# Side-chain swaps in a nanobody against an S24/S26 peptidase domain

The starting design is a nanobody whose CDR3 loop lies across the target's strands, while CDR1 and CDR2 meet a short helix. The target is a peptidase S24/S26A/S26B/S26C domain-containing protein from Pseudomonadota.

Target sequence: MPLYDVRAAAGHGSMVELEKVVDYLAFKRTWLHRELGASASDLYLIYVSGESMEPTLRAGDVILIDRRAAADVPHDGIYVMRMDSSLLVKRLQRLPGRRVKVSSDNQAYQPFELALDNGADDLAIIGRVVWTGRRV

Starting nanobody: QVQLQESGGGLVQAGGSLRLSCAASGITGDYLYMAWYRQTPGKQRERIAIIYSSGNINYVDSVKGRFTISRDDAKNTMYLQMNSLIPEDTAVYYCNLGLRRGLDVRRFWGRGTQVTVSS

Here is the predicted structure of the unmutated complex.
């Protein structure tokens, strides 16, 4: 699976339109199916940048993102989302009225709420984080 | 650019059927999903059906068994077959397209089509 460096794409300009493959990681197809219920085409593999999800995720961690969640937040969990031109990794909790509570596991960051179904292009759910790997 | 054109809305009696269409043009990227939303006055827009590029399909409980989403890949057109319509199905129905643009997902909306179910 191709590993993307979002840090390089999300520098000044904060756009995620650039797609730069910086490495590849191999996963068994049967493992992806059994453990994640997914095919490789459903998944993205990126580096984590920033500190907002510490201690759960650290900068340099590798995460698998399930793109099948790109339209909605079907479950509470950790998601990658775009806010304006910035890519964020956040914990989302479903609230009544198709709203979500957006929080960071790093307590230095304040939580906030969003509505998921506005027609504006200032918010997109990119996918759900379903796996992480870390060099220790 | 990306354009979505809905058709097939209108007035129908309760128990009747309608078929909505959404023709997509100007697609420049990887298709991820197409979806149908609906909105009644004073309420939030609700996603009622979605079809992913994988072929996976999901419905909201209120339409399961009555509505069927499908896609004609050759025509870049999505359909919503609505059977056993009830007055509560009265709404503006919107087509929604999700495209992959690199690592981002860009969403596009149709203008909506009115469906009115009379009792």
């Amino acid at each position: 699976m191709p590993l993307y460096d979002v840090r390089a794409a999300a520098g000044h300009g904060s756009m995620v339109e650039l797609e730069k493959v910086v490495d590849y990681l191999a996963f068994k197809r049967t493992w992806l199916h059994r453990e994640l219920g997914a095919s490789a085409s459903d998944l993205y593999l990126i580096y984590v940048s920033g500190e907002s999800m510490e201690p759960t995720l650290r900068a340099g961690d590798v995460i698998l993102i399930d793109r099948r969640a790109a339209a909605d937040v079907p479950h509470d969990g950790i998601y990658v989302m775009r806010m304006d031109s910035s890519l964020l990794v956040k914990r989302l909790q479903r609230l009544p009225g198709r709203r979500v509570k957006v929080s960071s596991d790093n307590q230095a960051y304040q939580p906030f709420e969003l509505a998921l179904d506005n027609g504006a292009d200032d918010l997109a759910i990119i996918g759900r984080v379903v796996w992480t790997g870390r060099r220790v | 650019q990306v354009q979505l054109q809905e058709s097939g809305g209108g007035l129908v009696q309760a128990g009747g059927s309608l078929r909505l269409s959404c023709a997509a043009s100007g697609i420049t990227g990887d298709y991820l999903y197409m979806a149908w939303y609906r909105q009644t006055p004073g309420k939030q827009r609700e996603r009622i059906a979605i079809i992913y590029s994988s072929g996976n399909i999901n419905y909201v409980d209120s339409v399961k068994g009555r509505f069927t989403i499908s896609r004609d890949d050759a025509k870049n057109t999505m359909y919503l077959q609505m059977n056993s319509l009830i007055p509560e199905d009265t709404a503006v129905y919107y087509c929604n397209l999700g495209l992959r643009r690199g690592l981002d997902v860009r969403r596009f909306w149709g203008r909506g089509t009115q469906v009115t179910v009379s009792s």

Residues are numbered sequentially along each chain, with no antibody numbering scheme. All structures and outcomes here are computed predictions, untested by experiment.

In the binder's CDR3, L103 rests on target V6, Y44 and I46, and V105 on target A70 and I126. Binder D104 and R106 form salt bridges with target R82 and D121, respectively. Along the target helix, binder Y33 covers A70 and A71, and binder Y52 meets R68.

Every swap is in the binder. Each design is built on and compared with the template, the best design so far, which is initially the starting nanobody.

## CDR3 and its neighbors

What does L103F+D104G do in the middle of CDR3? The predicted effect is negative. The pair enlarges the side chain facing target V6, Y44 and I46 and removes the charge that pairs with target R82. No reliable binding pose emerges, so either loss of fit or loss of charge could be responsible.

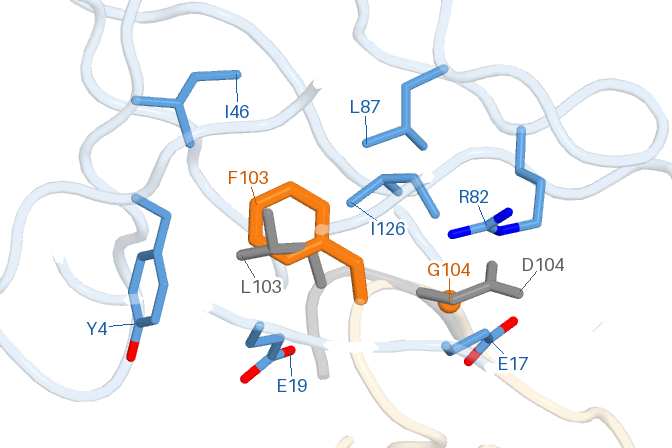
L103F+D104G near target I46, R82 and I126, with old side chains in gray, new ones in orange and target residues in blue. The close-ups each come from a single predicted structure, whose polar contacts are dashed; the text follows the consensus of the predictions, so the two can differ.

How does I50Q+D104E, in CDR2 and CDR3, compare? Predicted affinity is lower. Binder I50 only grazes target A71, and glutamate keeps the charge of D104 on a longer side chain, yet the binder's placement becomes uncertain. Charge alone may not suffice at 104, although the polar swap at 50 could also be the cause.

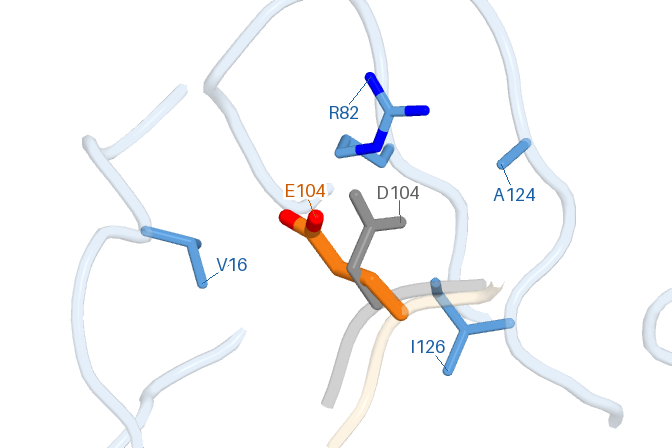
D104E near target R82, A124 and I126.

What about G102I+L103G, at adjacent CDR3 positions? This design is a poorer predicted binder, with no dependable pose. It puts a branched side chain where the binder's backbone hydrogen-bonds to target Y44, and removes the leucine covering target V6, Y44 and I46. The isoleucine presumably cannot stand in for that leucine.

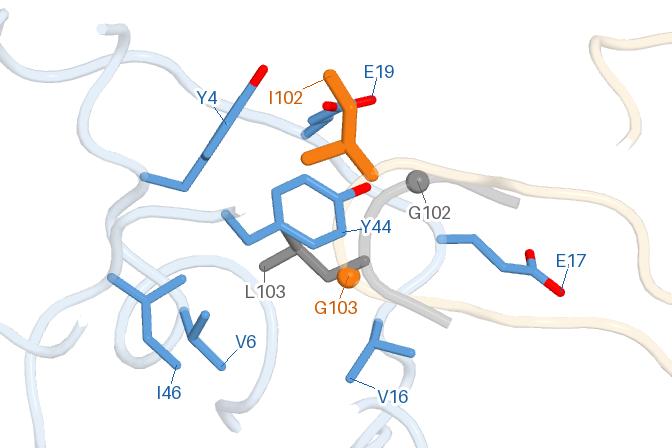
G102I+L103G, laid onto the template's pose, near target V6, Y44 and I46.

What follows from L32F+D104T, in CDR1 and CDR3? Predicted binding is weaker, and the complex is poorly defined. Binder L32 just brushes target R67, whereas D104 makes a salt bridge with target R82. Neutral threonine cannot keep that bridge, making it the likelier culprit.

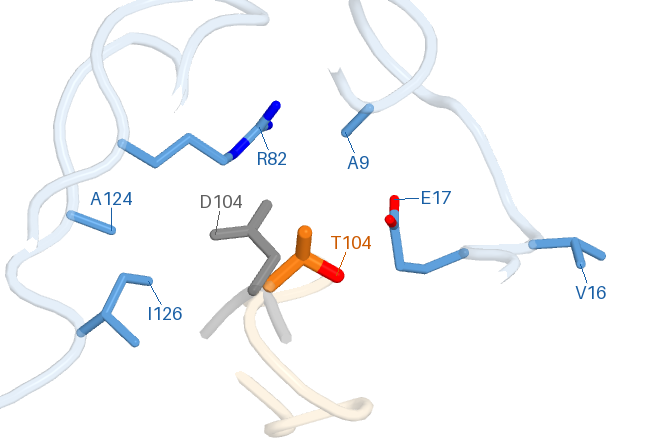
D104T near target R82, A124 and I126.

How does Y33H+D104M fare in the same two loops? It is computed to be unfavorable, with no settled pose. Histidine offers a smaller, more polar ring to target A70 and A71, and methionine offers no charge to target R82. Either could matter.

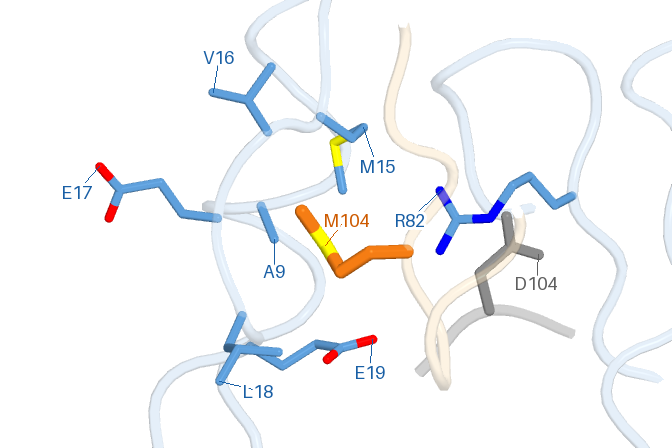
D104M near target M15, E19 and R82.

What happens when R100F+R106Q replaces two CDR3 arginines? Predicted affinity falls. Both swaps remove a positive charge near a target arginine, R67 for position 100 and R82 for 106, but the second also gives up the salt bridge to target D121. With no trustworthy pose, relief of repulsion cannot be weighed against that loss.

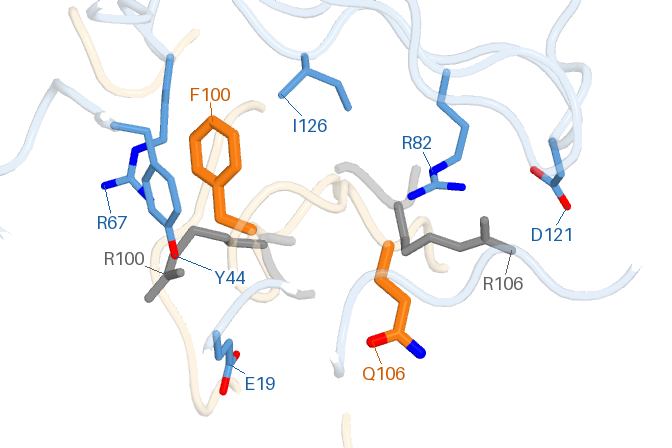
R100F+R106Q near target R67, R82 and D121.

What is the effect of Y33L+V105F, in CDR1 and CDR3? The predicted effect is negative, and the binder finds no clear position. A ring leaves target A70 and A71, and another replaces the valine between target A70 and I126. That second site may be too tight for a rigid ring.

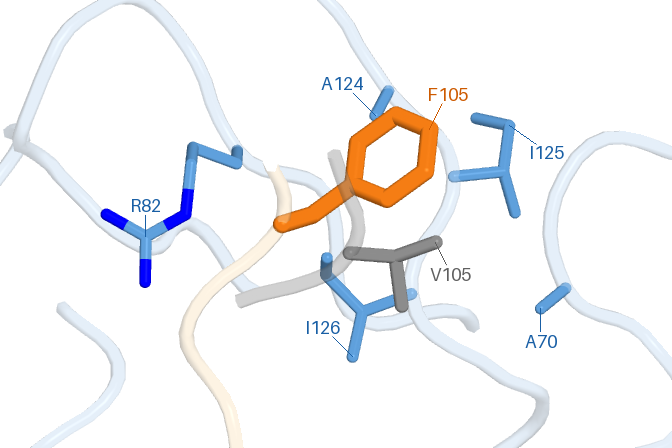
V105F near target A70, I125 and I126.

And D104T+V105Y, side by side in CDR3? Predicted binding is weaker, again without a credible pose. The design loses its salt bridge to target R82 and brings a ring toward target A70 and I126, so the two possible costs cannot be separated.

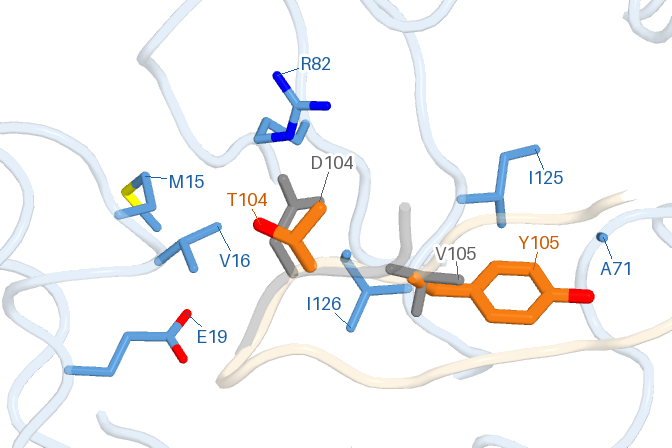
D104T+V105Y near target A71, R82 and I126.

## CDR2, CDR3 and the target helix

What does Y52F+N56Q do in CDR2? This design is a better predicted binder and becomes the template. Binder F52 still lies against target R68 but lacks the hydroxyl that bonded to its backbone. The longer Q56 hydrogen-bonds to R68, which N56 hardly reached, and may supply the missing polar contact. Binder L32 and the L103 backbone also engage target R67, while binder R47 loses its salt bridge to target D72.

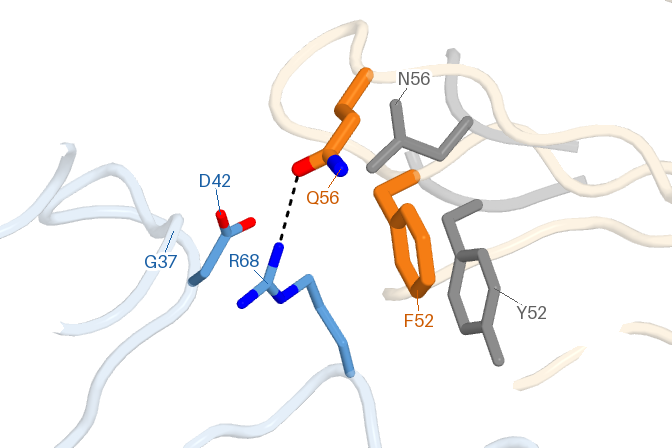
Y52F+N56Q near target G37, D42 and R68.

How does S54R+R106K+R107V, spanning CDR2 and CDR3, compare? It is computed to be unfavorable. Binder R54 turns a hydrogen bond with target D42 into a salt bridge, but also brings positive charge beside target R68. The pose moves, and binder F52 and Q56 let go of R68. In CDR3, K106 loses the salt bridge to target D121 and V107 loses the one to target D117. These losses plausibly outweigh the gains.

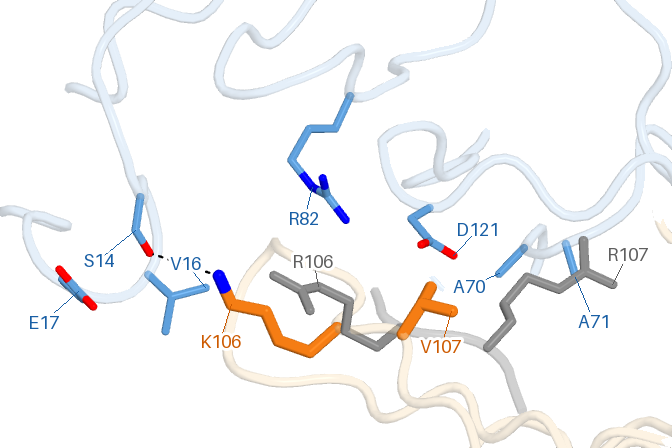
R106K+R107V near target A71, R82 and D121.

What comes of I50T+G102L, in the same loops? Predicted affinity is much lower, and no convincing pose remains. In the template, binder I50 only skims target A71, and G102 skims target E19, Y44 and R67. Such light contacts do not explain so large a drop.

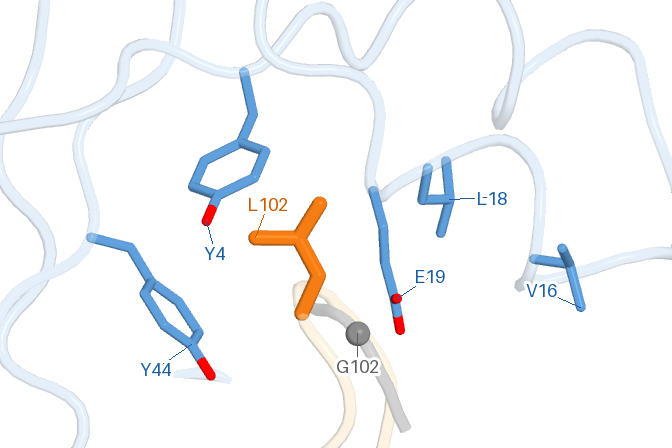
G102L near target Y4, E19 and Y44.

What about F52L+R100H, again in CDR2 and CDR3? Predicted binding is stronger, and this design is the new template. Mostly neutral histidine settles against target R67, probably relieving the repulsion between two arginines. The binder repositions: L52 and Q56 leave target R68, L32 moves onto target A70 and A71, and R47 regains its salt bridge with target D72. Neither swap is isolated, but close contact with R68 appears dispensable.

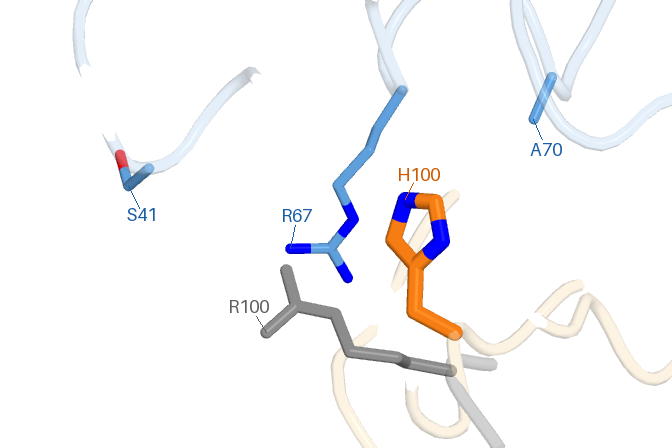
R100H near target S41, R67 and A70.

## CDR3 across the target strands

How does L103H+D104P fare in CDR3? The predicted effect is strongly negative, with no reliable pose. A polar ring replaces the leucine now lying on target V6, Y44 and I126. Proline removes the salt bridge to target R82 and restricts the backbone, which may distort the loop.

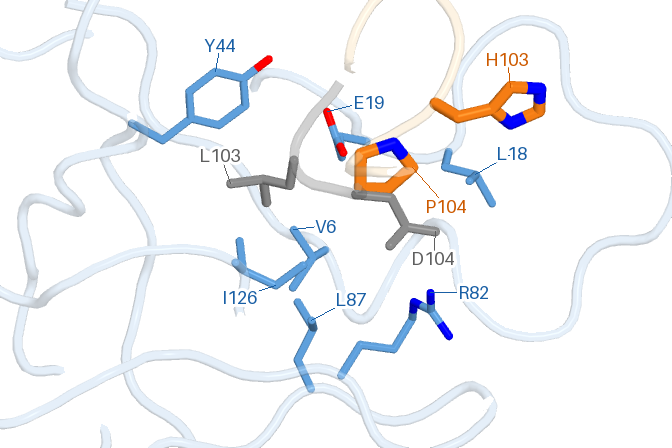
L103H+D104P, laid onto the template's pose, near target V6, Y44 and R82.

What does H100Y+G102W+V105M do along the same loop? Predicted affinity is higher, so all three swaps enter the template. Binder Y100 extends beyond target R67 to Y44, A70 and I126, hydrogen-bonding to the I126 backbone. Binder W102 trades glycine's backbone bond with target Y44 for broad contact with target Y4, V6, L18, E19 and Y44. Binder M105 rests on target A70, giving up valine's contact with target I126 and backbone bond to target R82. Greater coverage of nonpolar surface probably outweighs these losses and that of binder R106's salt bridge to target D121.

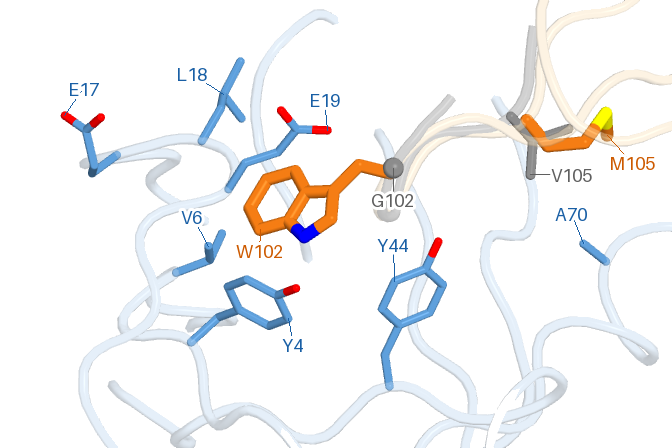
G102W+V105M near target Y4, V6, L18, Y44 and A70.

What happens with L52F+W102G+M105V, which restores earlier residues in CDR2 and CDR3? It is computed to be unfavorable. In an altered pose, binder F52 returns to target R68 and V105 to target I126, while G102 makes a backbone hydrogen bond to target R67. The broad tryptophan contact disappears, as does a salt bridge from binder D30 to target R67, and both losses may contribute.

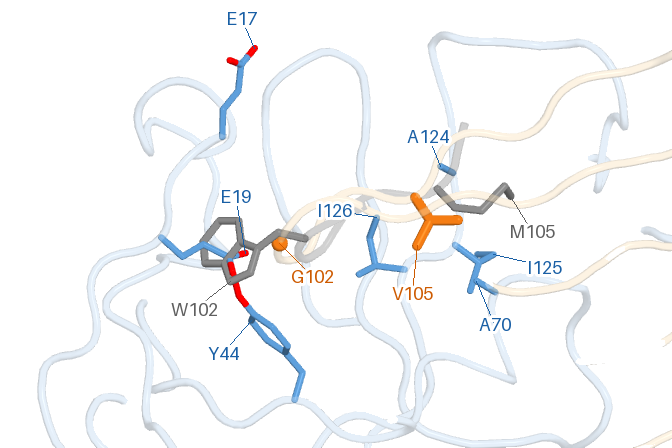
W102G+M105V near target Y44, A70 and I126.

How does Y100L+W102G compare in CDR3? This design is a far poorer predicted binder, and its placement is unresolved. Both rings that meet target Y44 are gone, along with the hydrogen bond to target I126. The previous design keeps a pose with G102, which hints that Y100 matters, though the two also differ at 52 and 105.

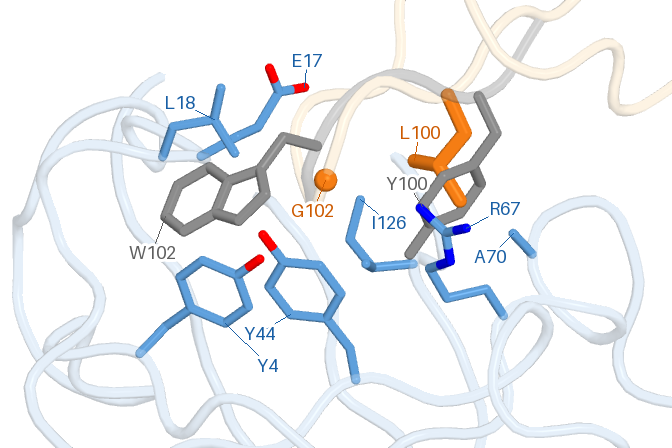
Y100L+W102G near target Y4, Y44, R67 and I126.

What is the effect of L103Y+D104V, in the middle of that loop? Predicted binding is much weaker, with no dependable pose. Tyrosine may crowd target Y44, already flanked by binder Y100 and W102, and valine cannot form the salt bridge with target R82.

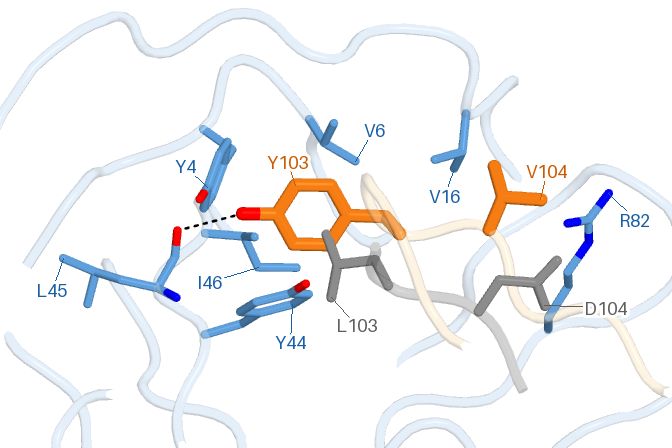
L103Y+D104V near target Y44, I46 and R82.

And L52F+M105V, in CDR2 and CDR3? Predicted affinity is far lower. Binder F52 only grazes target R68, and V105 meets target I126 instead of A70. Binder L32 loses target A71, and framework Y37 loses its close fit against target D117. These modest changes do not fully explain the drop. The same pair costs less when W102G accompanies it, so the tryptophan's value seems to depend on the surrounding residues.

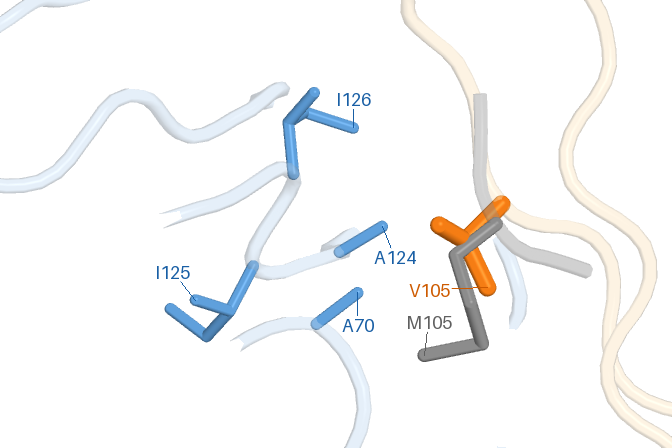
M105V near target A70, A124 and I126.

## The whole interface

The best design is the one that introduces H100Y+G102W+V105M. Relative to the start it carries Y52L+N56Q+R100Y+G102W+V105M and is a far better predicted binder, although its interface is modelled with only moderate confidence.

Final nanobody: QVQLQESGGGLVQAGGSLRLSCAASGITGDYLYMAWYRQTPGKQRERIAIILSSGQINYVDSVKGRFTISRDDAKNTMYLQMNSLIPEDTAVYYCNLGLYRWLDMRRFWGRGTQVTVSS

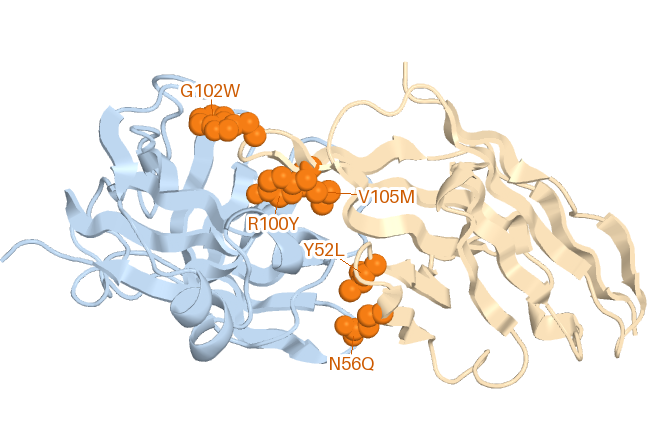
The final complex, with the target in pale blue, the binder in pale orange and side chains that differ from the start as orange spheres.

Because every design combines swaps, the predictions favor sets of residues more clearly than single ones. CDR3 carries most of the interface. The favored set has tyrosine at 100, lying on target Y44, R67, A70 and I126 and bonding to the I126 backbone. Tryptophan at 102 covers target Y4, V6, L18 and Y44, accompanied by flexible methionine at 105 and leucine at 52. Leucine at 103 and aspartate at 104, paired with target R82, are worth keeping, since every design that changes either has weaker predicted binding.

Around that core, the favored design places binder L32 and Y33 on the target helix's alanines. It pairs binder D30 with target R67 and binder R47 with target D72, and binder R107 hydrogen-bonds to the target backbone at N118, A120 and L123.

The predictions argue against added positive charge beside the helix arginines, branched aliphatic residues at 102, aromatic rings at 103 or 105, and any replacement of the aspartate facing target R82.